# A nanobody against a cupin domain protein from Bacillota

The target was a cupin domain protein from Bacillota, with the sequence: MITRKTERATDRRENMRGGNGAALLTPVSKELPKNLRLFSEIRLAPGSSIGFHVHENETELFLFLKGKGRVMDDDREVFVEAGDSMATFSGHGHSVECVGSDELVLAAVIVRD

The starting binder was a 120-residue nanobody (VHH): QGQLVESGGGLVQPGGSLRLSCADAGSFFSTSILGWYRQAPGKERELVARILPDGRTYYADFVKGRFTISRDNAKSTLYLQMNSLKPEDTAMYYCAKIEPIRGAMPDVYWGQGTRVTVSA

Predicted starting complex, target first:
Amino acid sequence: MITRKTERATDRRENMRGGNGAALLTPVSKELPKNLRLFSEIRLAPGSSIGFHVHENETELFLFLKGKGRVMDDDREVFVEAGDSMATFSGHGHSVECVGSDELVLAAVIVRD
Amino acid sequence: QGQLVESGGGLVQPGGSLRLSCADAGSFFSTSILGWYRQAPGKERELVARILPDGRTYYADFVKGRFTISRDNAKSTLYLQMNSLKPEDTAMYYCAKIEPIRGAMPDVYWGQGTRVTVSA
């Protein structure tokens, strides 16, 4: 099954998880297997963020595709760039903020435990 | 001045028990995400247990039911009851407080740590 870029609708979420500004979520596939809760491209404008939250009975993985970010990895503040990846397992928390002058773009997948 | 102070560490024999406490002299204890971490010599610091403001708890796999995290919001104190201690539990234990700030990165506070040694 192929999903064309022109078929993918973007969902705008304001203050996602208590963050600043908006997150733009674009599903990567029009259908997902039952063990995936999310597989989306996420875009954050400079200064926009997804607030700190803890994952329950699921794992979220990020692949950073473009731009620069500041993340919380549980208790640790880490700066990330294109090519970096991040995994947040059940019981752990994270947040993501776009830093610098360019949009942060990442792929996100949530796998159910 | 540090806002989080751990206590209750010490030397204990395998199979023994300890109760760690973490007193918070700061603000927003009841609305914060709290956790216990540990660091053994030569290893990375690792999450032991976490408790959310609503009381939900999470434990690392190595805990296997031996530890219990709890919070007393009236006393602004976080606890870790550690039972069936093993030599592998020997580490410096730290409490952490994560204060979510609307529209910003959270503030994170750490204690200075309390030493736990499990040896025959």

The site on the target was mostly β-strand, with a few adjoining loops. It offered hydrophobic side chains such as Phe52, Val54 and Met72, acidic ones such as Glu56, Asp74, Asp75 and Glu77, and a glycine-rich loop from Gly18 to Asn20. Residues are numbered sequentially along each chain, without an antibody numbering scheme.

Every structure and binding effect described here was predicted by computer, not measured. Each variant was made from the best design so far and compared with it.

## The CDR1 and CDR3 loops

The first variant had arginine in place of Ile33, in the binder's CDR1. The short version: likely worse binding. A compact hydrophobic side chain had become long and positively charged, but neither this variant nor the starting design could be placed reliably on the target, so no contact explained the drop.

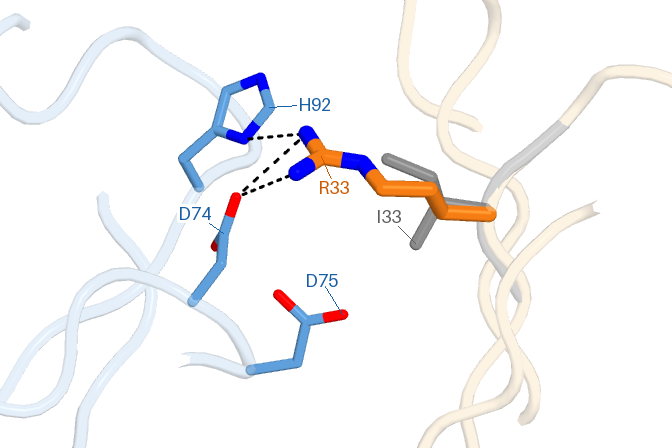
Arginine (orange) in place of the binder's Ile33 (gray), with the old binder laid onto the new pose and the target's Asp74, Asp75 and His92 in blue. Each close-up shows one of several predicted models, with close polar atoms joined by dashes; the text goes by what most predictions agree on, which may be fewer bonds.

Next came serine in place of Gly103, in the binder's CDR3. The takeaway was that predicted binding deteriorated. Serine takes more room than glycine and allows fewer backbone conformations, though with the binding geometry uncertain in both designs, neither effect could be singled out.

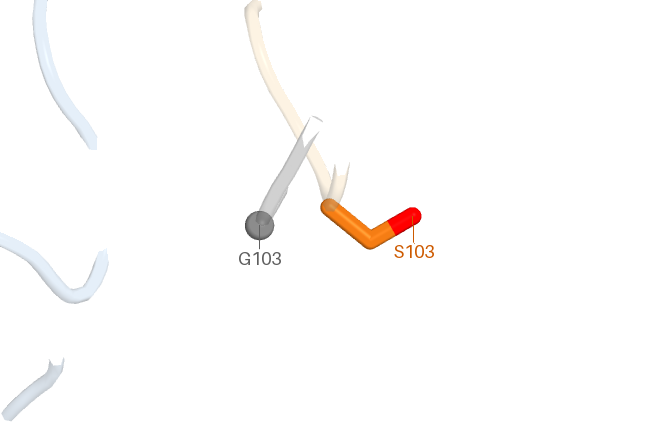
Serine in place of the binder's Gly103, with the old binder laid onto the new pose and no target residue close enough to draw.

Putting aspartate in place of Met105, also in CDR3, was expected to make binding weaker. The replacement traded a flexible, greasy side chain for a short acid that is costly to bury. There was still no dependable model of the complex against which to check that idea, and methionine stayed.

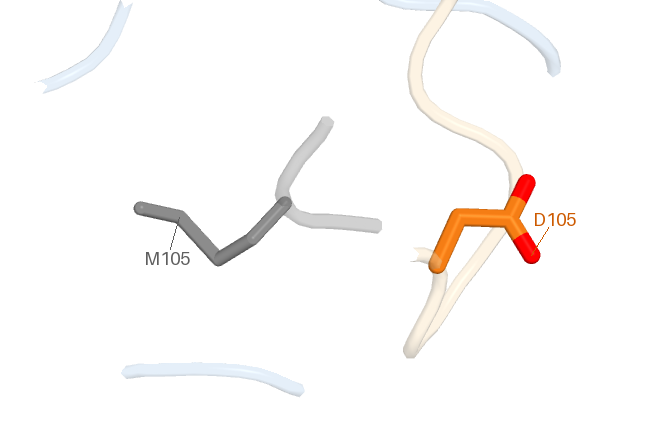
Aspartate in place of the binder's Met105, with the old binder overlaid on the new pose and no target residue within drawing range.

A double variant in CDR3 carried aspartate in place of Ile98 and isoleucine in place of Val108. In short, binding was likely worse. Its position on the target remained unsettled, and the comparison could not separate the new charge from the slightly larger hydrophobic side chain. The starting design remained the best so far.

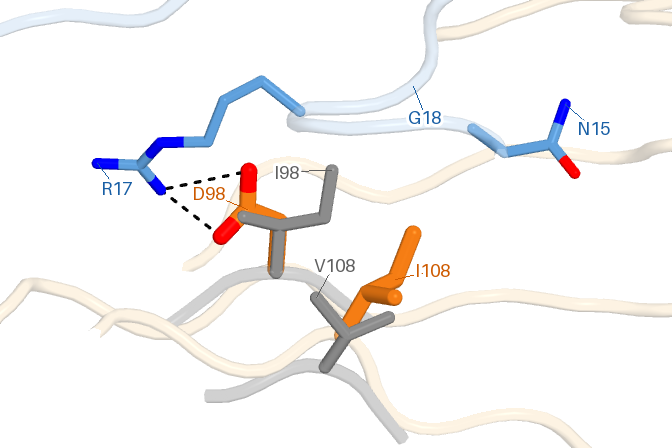
Aspartate and isoleucine in place of the binder's Ile98 and Val108, with the old binder laid onto the new pose beside the target's Asn15, Arg17 and Gly18.

## CDR2 and the middle of CDR3

With lysine in place of Arg56, in the binder's CDR2, predicted binding improved. The nanobody now took up a credible position on the target, yet its Lys56 only grazed the target's Glu56. Both arginine and lysine are positive, and so marginal a contact did not explain the gain. Lys56 was carried forward.

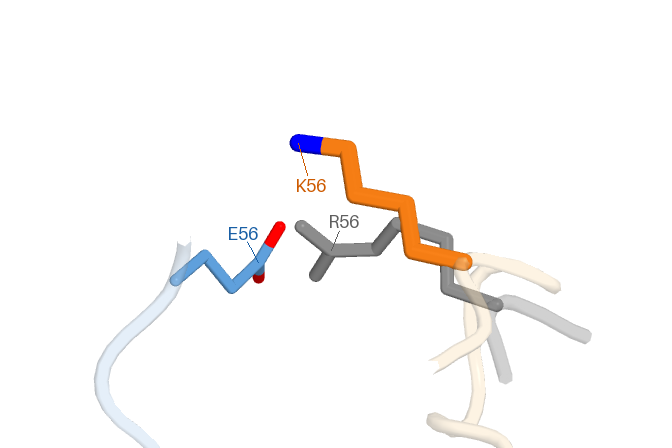
Lysine in place of the binder's Arg56, beside the target's Glu56.

Giving the binder glutamine in place of Pro106 was predicted to make binding much weaker. This CDR3 proline had rested against the target's Phe52 and Met72, and without it the complex was no longer well defined. Proline both supplies a nonpolar ring and stiffens the backbone, and a flexible, polar glutamine probably gave up both advantages.

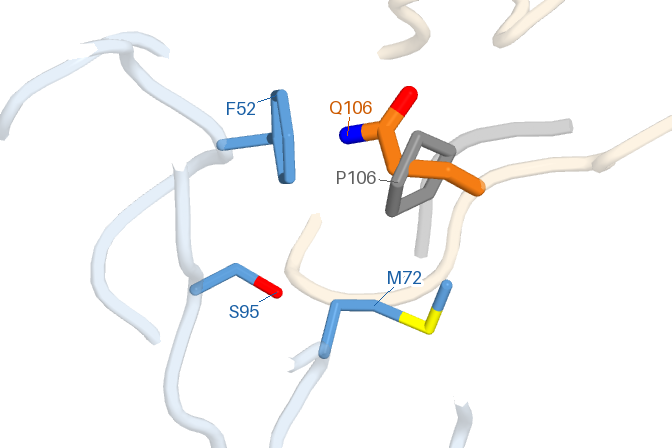
Glutamine in place of the binder's Pro106, with the target's Phe52, Met72 and Ser95.

The short version for arginine in place of Tyr58, back in CDR2: likely far worse binding. The tyrosine had lain against the target's Ser90 and Gly91 and hydrogen-bonded to the Ser90 backbone, whereas the variant had no trustworthy placement. A flat ring tipped with a hydroxyl may have suited those small residues better than a long charged chain.

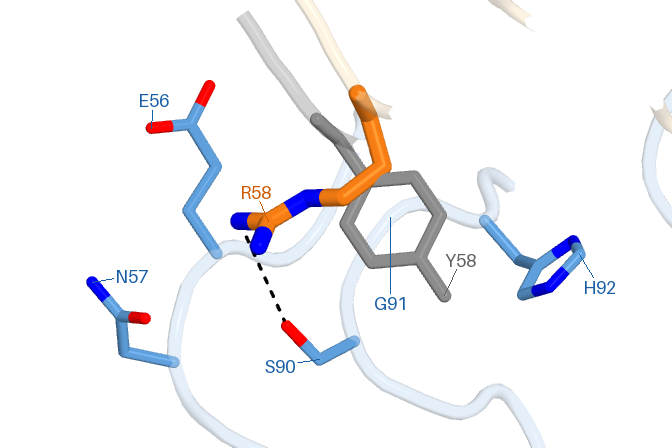
Arginine in place of the binder's Tyr58, with the target's Glu56, Asn57, Ser90, Gly91 and His92.

The next variant combined tyrosine in place of Leu52 with glutamine in place of Gly103. The takeaway: computed binding deteriorated sharply. The binder's Leu52 had packed against the target's Val54, and its Gly103 had made a backbone-to-backbone hydrogen bond with the target's Gly18. No reliable arrangement survived. Either larger side chain might have crowded the interface, and neither replacement was kept.

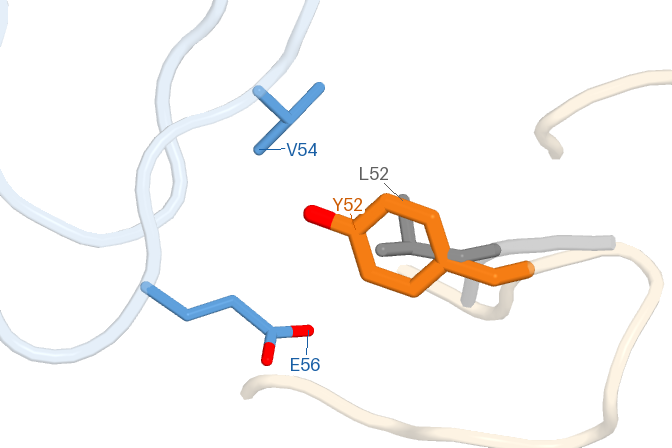
Tyrosine in place of the binder's Leu52, with the target's Val54 and Glu56.

## The two ends of CDR3

Putting tryptophan in place of Ile98 was expected to make binding tighter. The binder's isoleucine had contacted only Phe52 of the target. Tryptophan kept that contact, reached the target's Asp74 and Asp75, and hydrogen-bonded to the Asp74 backbone. Its broad ring and NH donor seemed well matched to a spot where aromatic surface met a polar loop.

Elsewhere, the backbone of the binder's Ala104 gained a hydrogen bond to the target's Ser95, and its Met105 reached the target's Glu77, while its Val108 lost contact with the target's Asp75. Trp98 joined Lys56 in the best design so far.

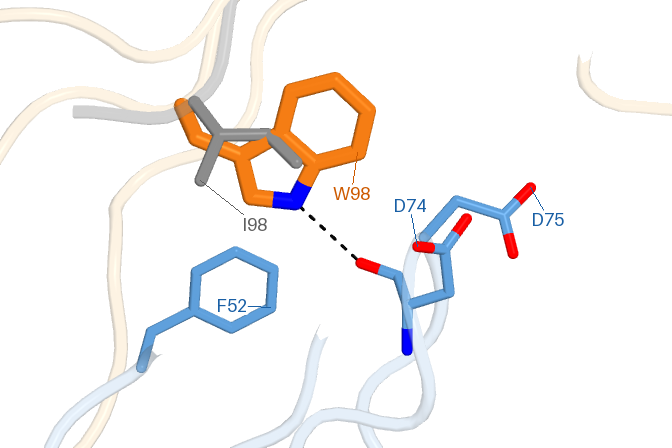
Tryptophan in place of the binder's Ile98, with the target's Phe52, Asp74 and Asp75.

Isoleucine in place of Val108 was then tried alone. In brief, binding was likely better. Valine had only brushed the target's Met72, whereas isoleucine, one carbon larger, packed against it and plausibly filled a small gap. A salt bridge also appeared between the binder's Glu44 and the target's Arg76.

Ile108 was kept. The result suggested that Asp98 had been the liability in the earlier pair, although the rest of the binder had changed in the meantime.

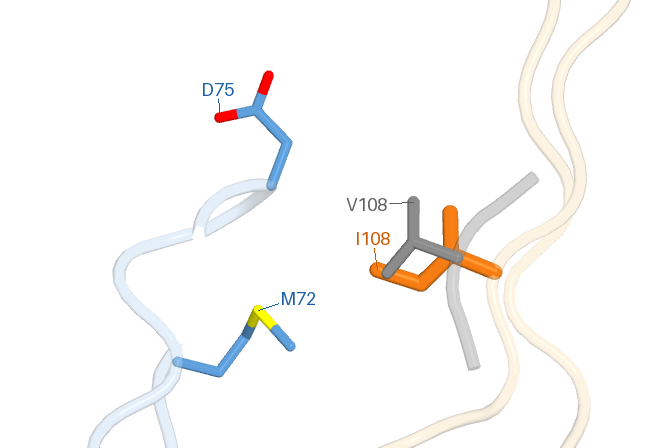
Isoleucine in place of the binder's Val108, with the target's Met72 and Asp75.

## CDR3 along the target's strands and glycine-rich loop

For glutamine in place of Gly103, this time on its own, the takeaway was a steep fall in predicted binding. The glycine's backbone had been bonded to that of the target's Gly18, and the variant could not be positioned with any confidence. Since serine had also fared worse here, this part of the loop probably needed the close approach or backbone freedom that glycine allows. The effect of tyrosine at binder position 52 remained unresolved.

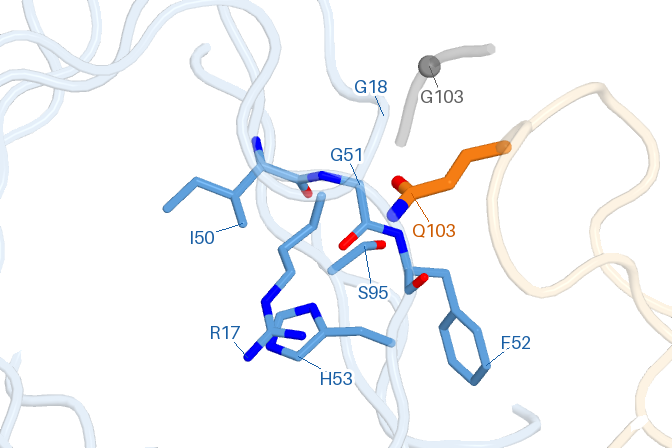
Glutamine in place of the binder's Gly103, with the variant laid onto the earlier design's pose near target residues including Arg17, Gly18, Phe52 and Ser95.

Introducing phenylalanine in place of Pro106 was predicted to weaken binding greatly. The proline's packing against the target's Phe52 and Met72 gave way to an ill-defined complex. An aromatic ring is chemically compatible with both partners, so hydrophobicity alone appeared insufficient, and proline's compact shape or rigidity probably mattered too.

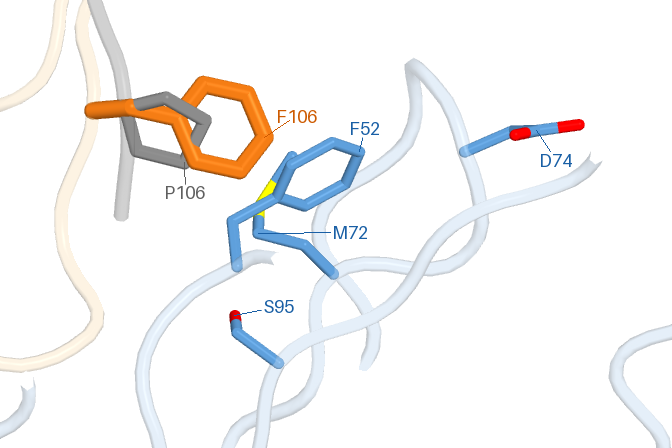
Phenylalanine in place of the binder's Pro106, with the target's Phe52, Met72, Asp74 and Ser95.

The short version for arginine in place of Trp98: likely much worse binding. Tryptophan had been lying against the target's Phe52 and Asp75, and with arginine no convincing placement emerged. A positive charge beside the target's Asp74 and Asp75 looked attractive on paper, but it apparently could not substitute for the ring's broad packing surface.

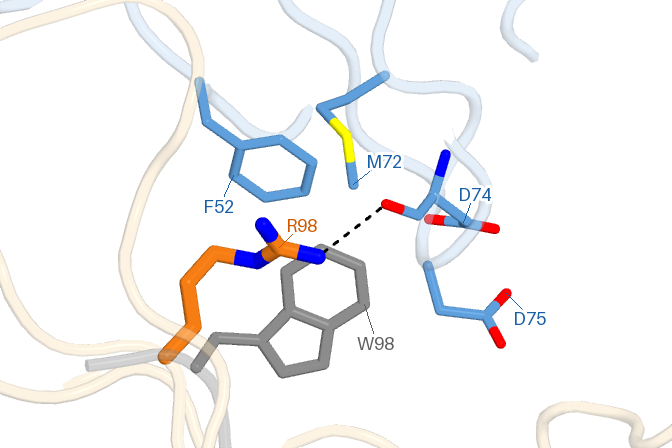
Arginine in place of the binder's Trp98, with the target's Phe52, Met72, Asp74 and Asp75.

With alanine in place of Met105, modelled binding deteriorated. The binder's methionine had stretched across the target's Arg70, Val71, Met72 and Glu77, while alanine reached only Met72. Together with the earlier aspartate variant, this suggested a need for a long, largely nonpolar side chain that could lie along the strands.

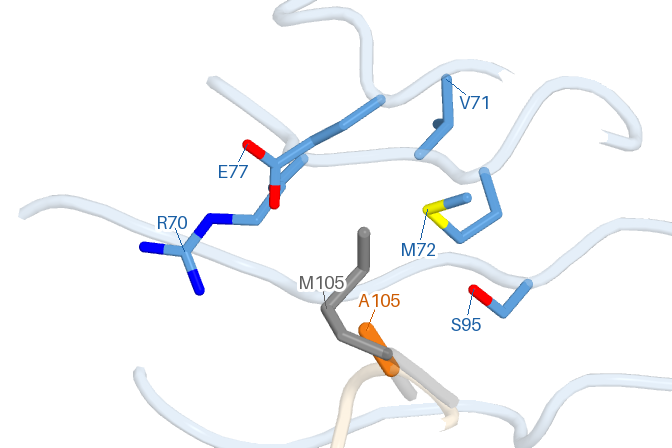
Alanine in place of the binder's Met105, with the target's Arg70, Val71, Met72, Glu77 and Ser95.

Combining serine in place of Arg102 with valine in place of Ala104 was expected to make binding far weaker. The arginine had only skimmed the target's Gly18 and Asn20, and serine kept a glancing contact with Gly18. Valine retained alanine's packing against the target's Glu97 and added Ser49, but lacked its backbone hydrogen bond to Ser95. The branched side chain may have displaced the loop, though the lost positive charge could also have contributed. Both replacements were dropped.

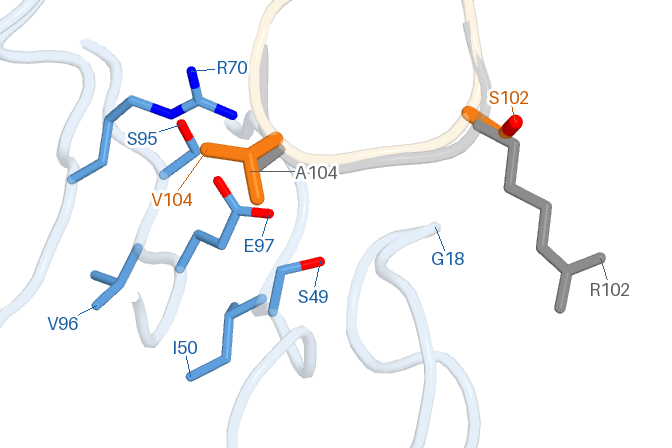
Valine and serine in place of the binder's Ala104 and Arg102, with target residues including Gly18, Ser49, Ser95 and Glu97.

## CDR1 and the flanks of CDR3

Another variant had isoleucine in place of Phe28, in CDR1, and lysine in place of Asp107, in CDR3. In short, binding was likely better. Neither position made a consistent contact with the target before or after, so the contacts offered no explanation. A more positive binder might have suited this acidic site, but neither replacement was tested alone. Both went into the best design so far.

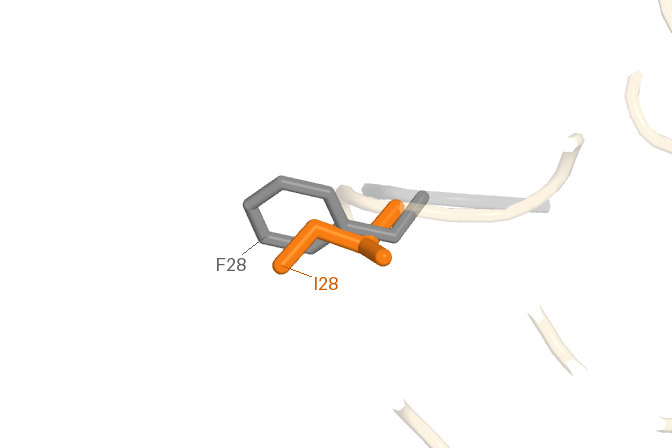
Isoleucine in place of the binder's Phe28, with no target residue near enough to draw.

The takeaway for isoleucine in place of Pro106 was that predicted binding deteriorated badly. Isoleucine still touched the target's Phe52 but lost Met72. The binder's Gly103 also lost its backbone hydrogen bond to the target's Gly18, and its Met105 left the target's Val71. Those knock-on losses, along with the glutamine and phenylalanine results, suggested that proline held the surrounding loop in shape.

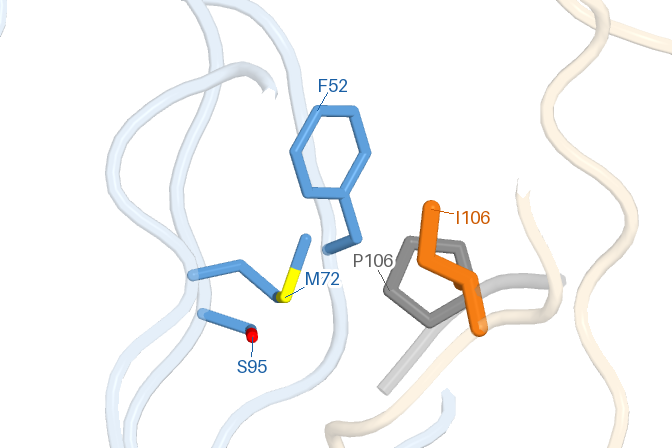
Isoleucine in place of the binder's Pro106, with the target's Phe52, Met72 and Ser95.

Putting glutamate in place of Trp98 was predicted to make binding much weaker. Glutamate kept contact with the target's Phe52 but lost the packing against Asp75 and the hydrogen bond to the Asp74 backbone. The binder's Tyr37 lost its hydrogen bond to Asp74 too, and its Met105 and Ile108 came away from the target's Val71 and Met72, respectively.

New hydrogen bonds, from the backbone of the binder's Arg45 to the target's Arg76 and from its Tyr58 to the target's Glu56, did not compensate, and the binder's Asp54 now sat near the like charge of Glu56. Repulsion from the target's aspartates may have contributed, but arginine had also done poorly at position 98, so losing the ring was the likelier common cause.

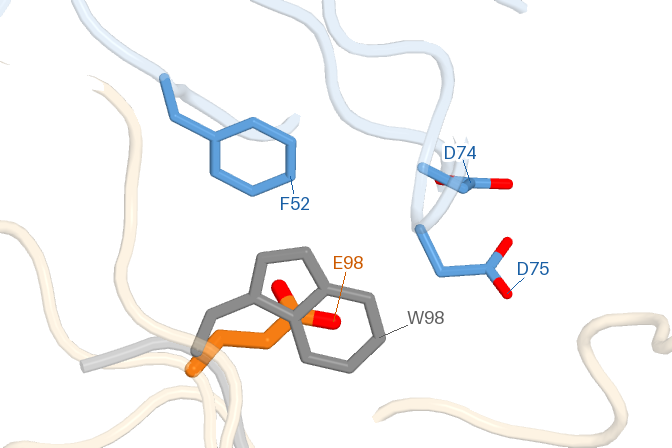
Glutamate in place of the binder's Trp98, with the target's Phe52, Asp74 and Asp75.

## The interface as a whole

The best design overall carried Ile28, Lys56, Trp98, Lys107 and Ile108. Its predicted binding was far better than that of the starting design, although the modelled interface was only moderately confident.

Its sequence was: QGQLVESGGGLVQPGGSLRLSCADAGSIFSTSILGWYRQAPGKERELVARILPDGKTYYADFVKGRFTISRDNAKSTLYLQMNSLKPEDTAMYYCAKWEPIRGAMPKIYWGQGTRVTVSA

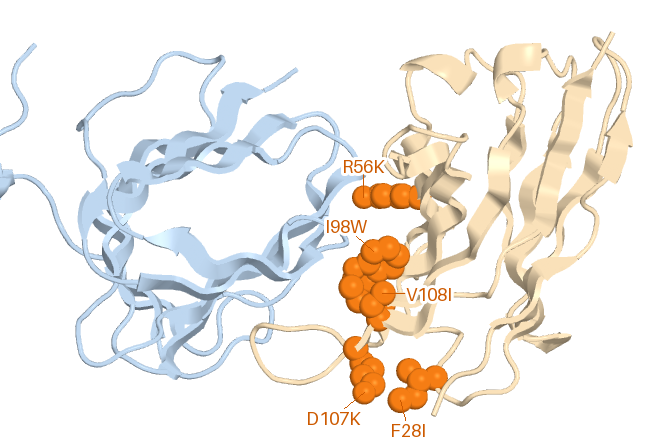
The whole final complex, with the target in pale blue, the binder in pale orange and the side chains that differ from the start as orange spheres.

The predictions favored a binder whose CDR3 covered the target's Phe52 and Met72. That meant tryptophan at 98 to span Phe52 and the aspartate loop, a long nonpolar methionine at 105, a compact and rigid proline at 106, and isoleucine at 108 to reach Met72. Small residues at binder positions 103 and 104 went with backbone hydrogen bonds to the target's Gly18 and Ser95.

Around that core, the binder's aromatic Tyr58 lay on the target's Ser90 and Gly91, and its hydrophobic Ile33 and Leu52 met the target's Val54. Other modelled contacts were never tested by replacement. The binder's Arg45 and Arg50 formed salt bridges with the target's Asp75 and Asp74, its Tyr37 and Trp110 engaged the same acidic loop, and its Leu47 rested on the target's His92. Lys56 and the Ile28–Lys107 pair were favored in the binder without a clear structural reason.

The predictions argued against a charged residue at binder position 98, a short one at 105, any added side chain at 103, replacing Pro106, arginine at 33 or 58, and serine at 102 paired with valine at 104. Even beside the target's acidic loop, they favored close packing over simply adding an opposite charge.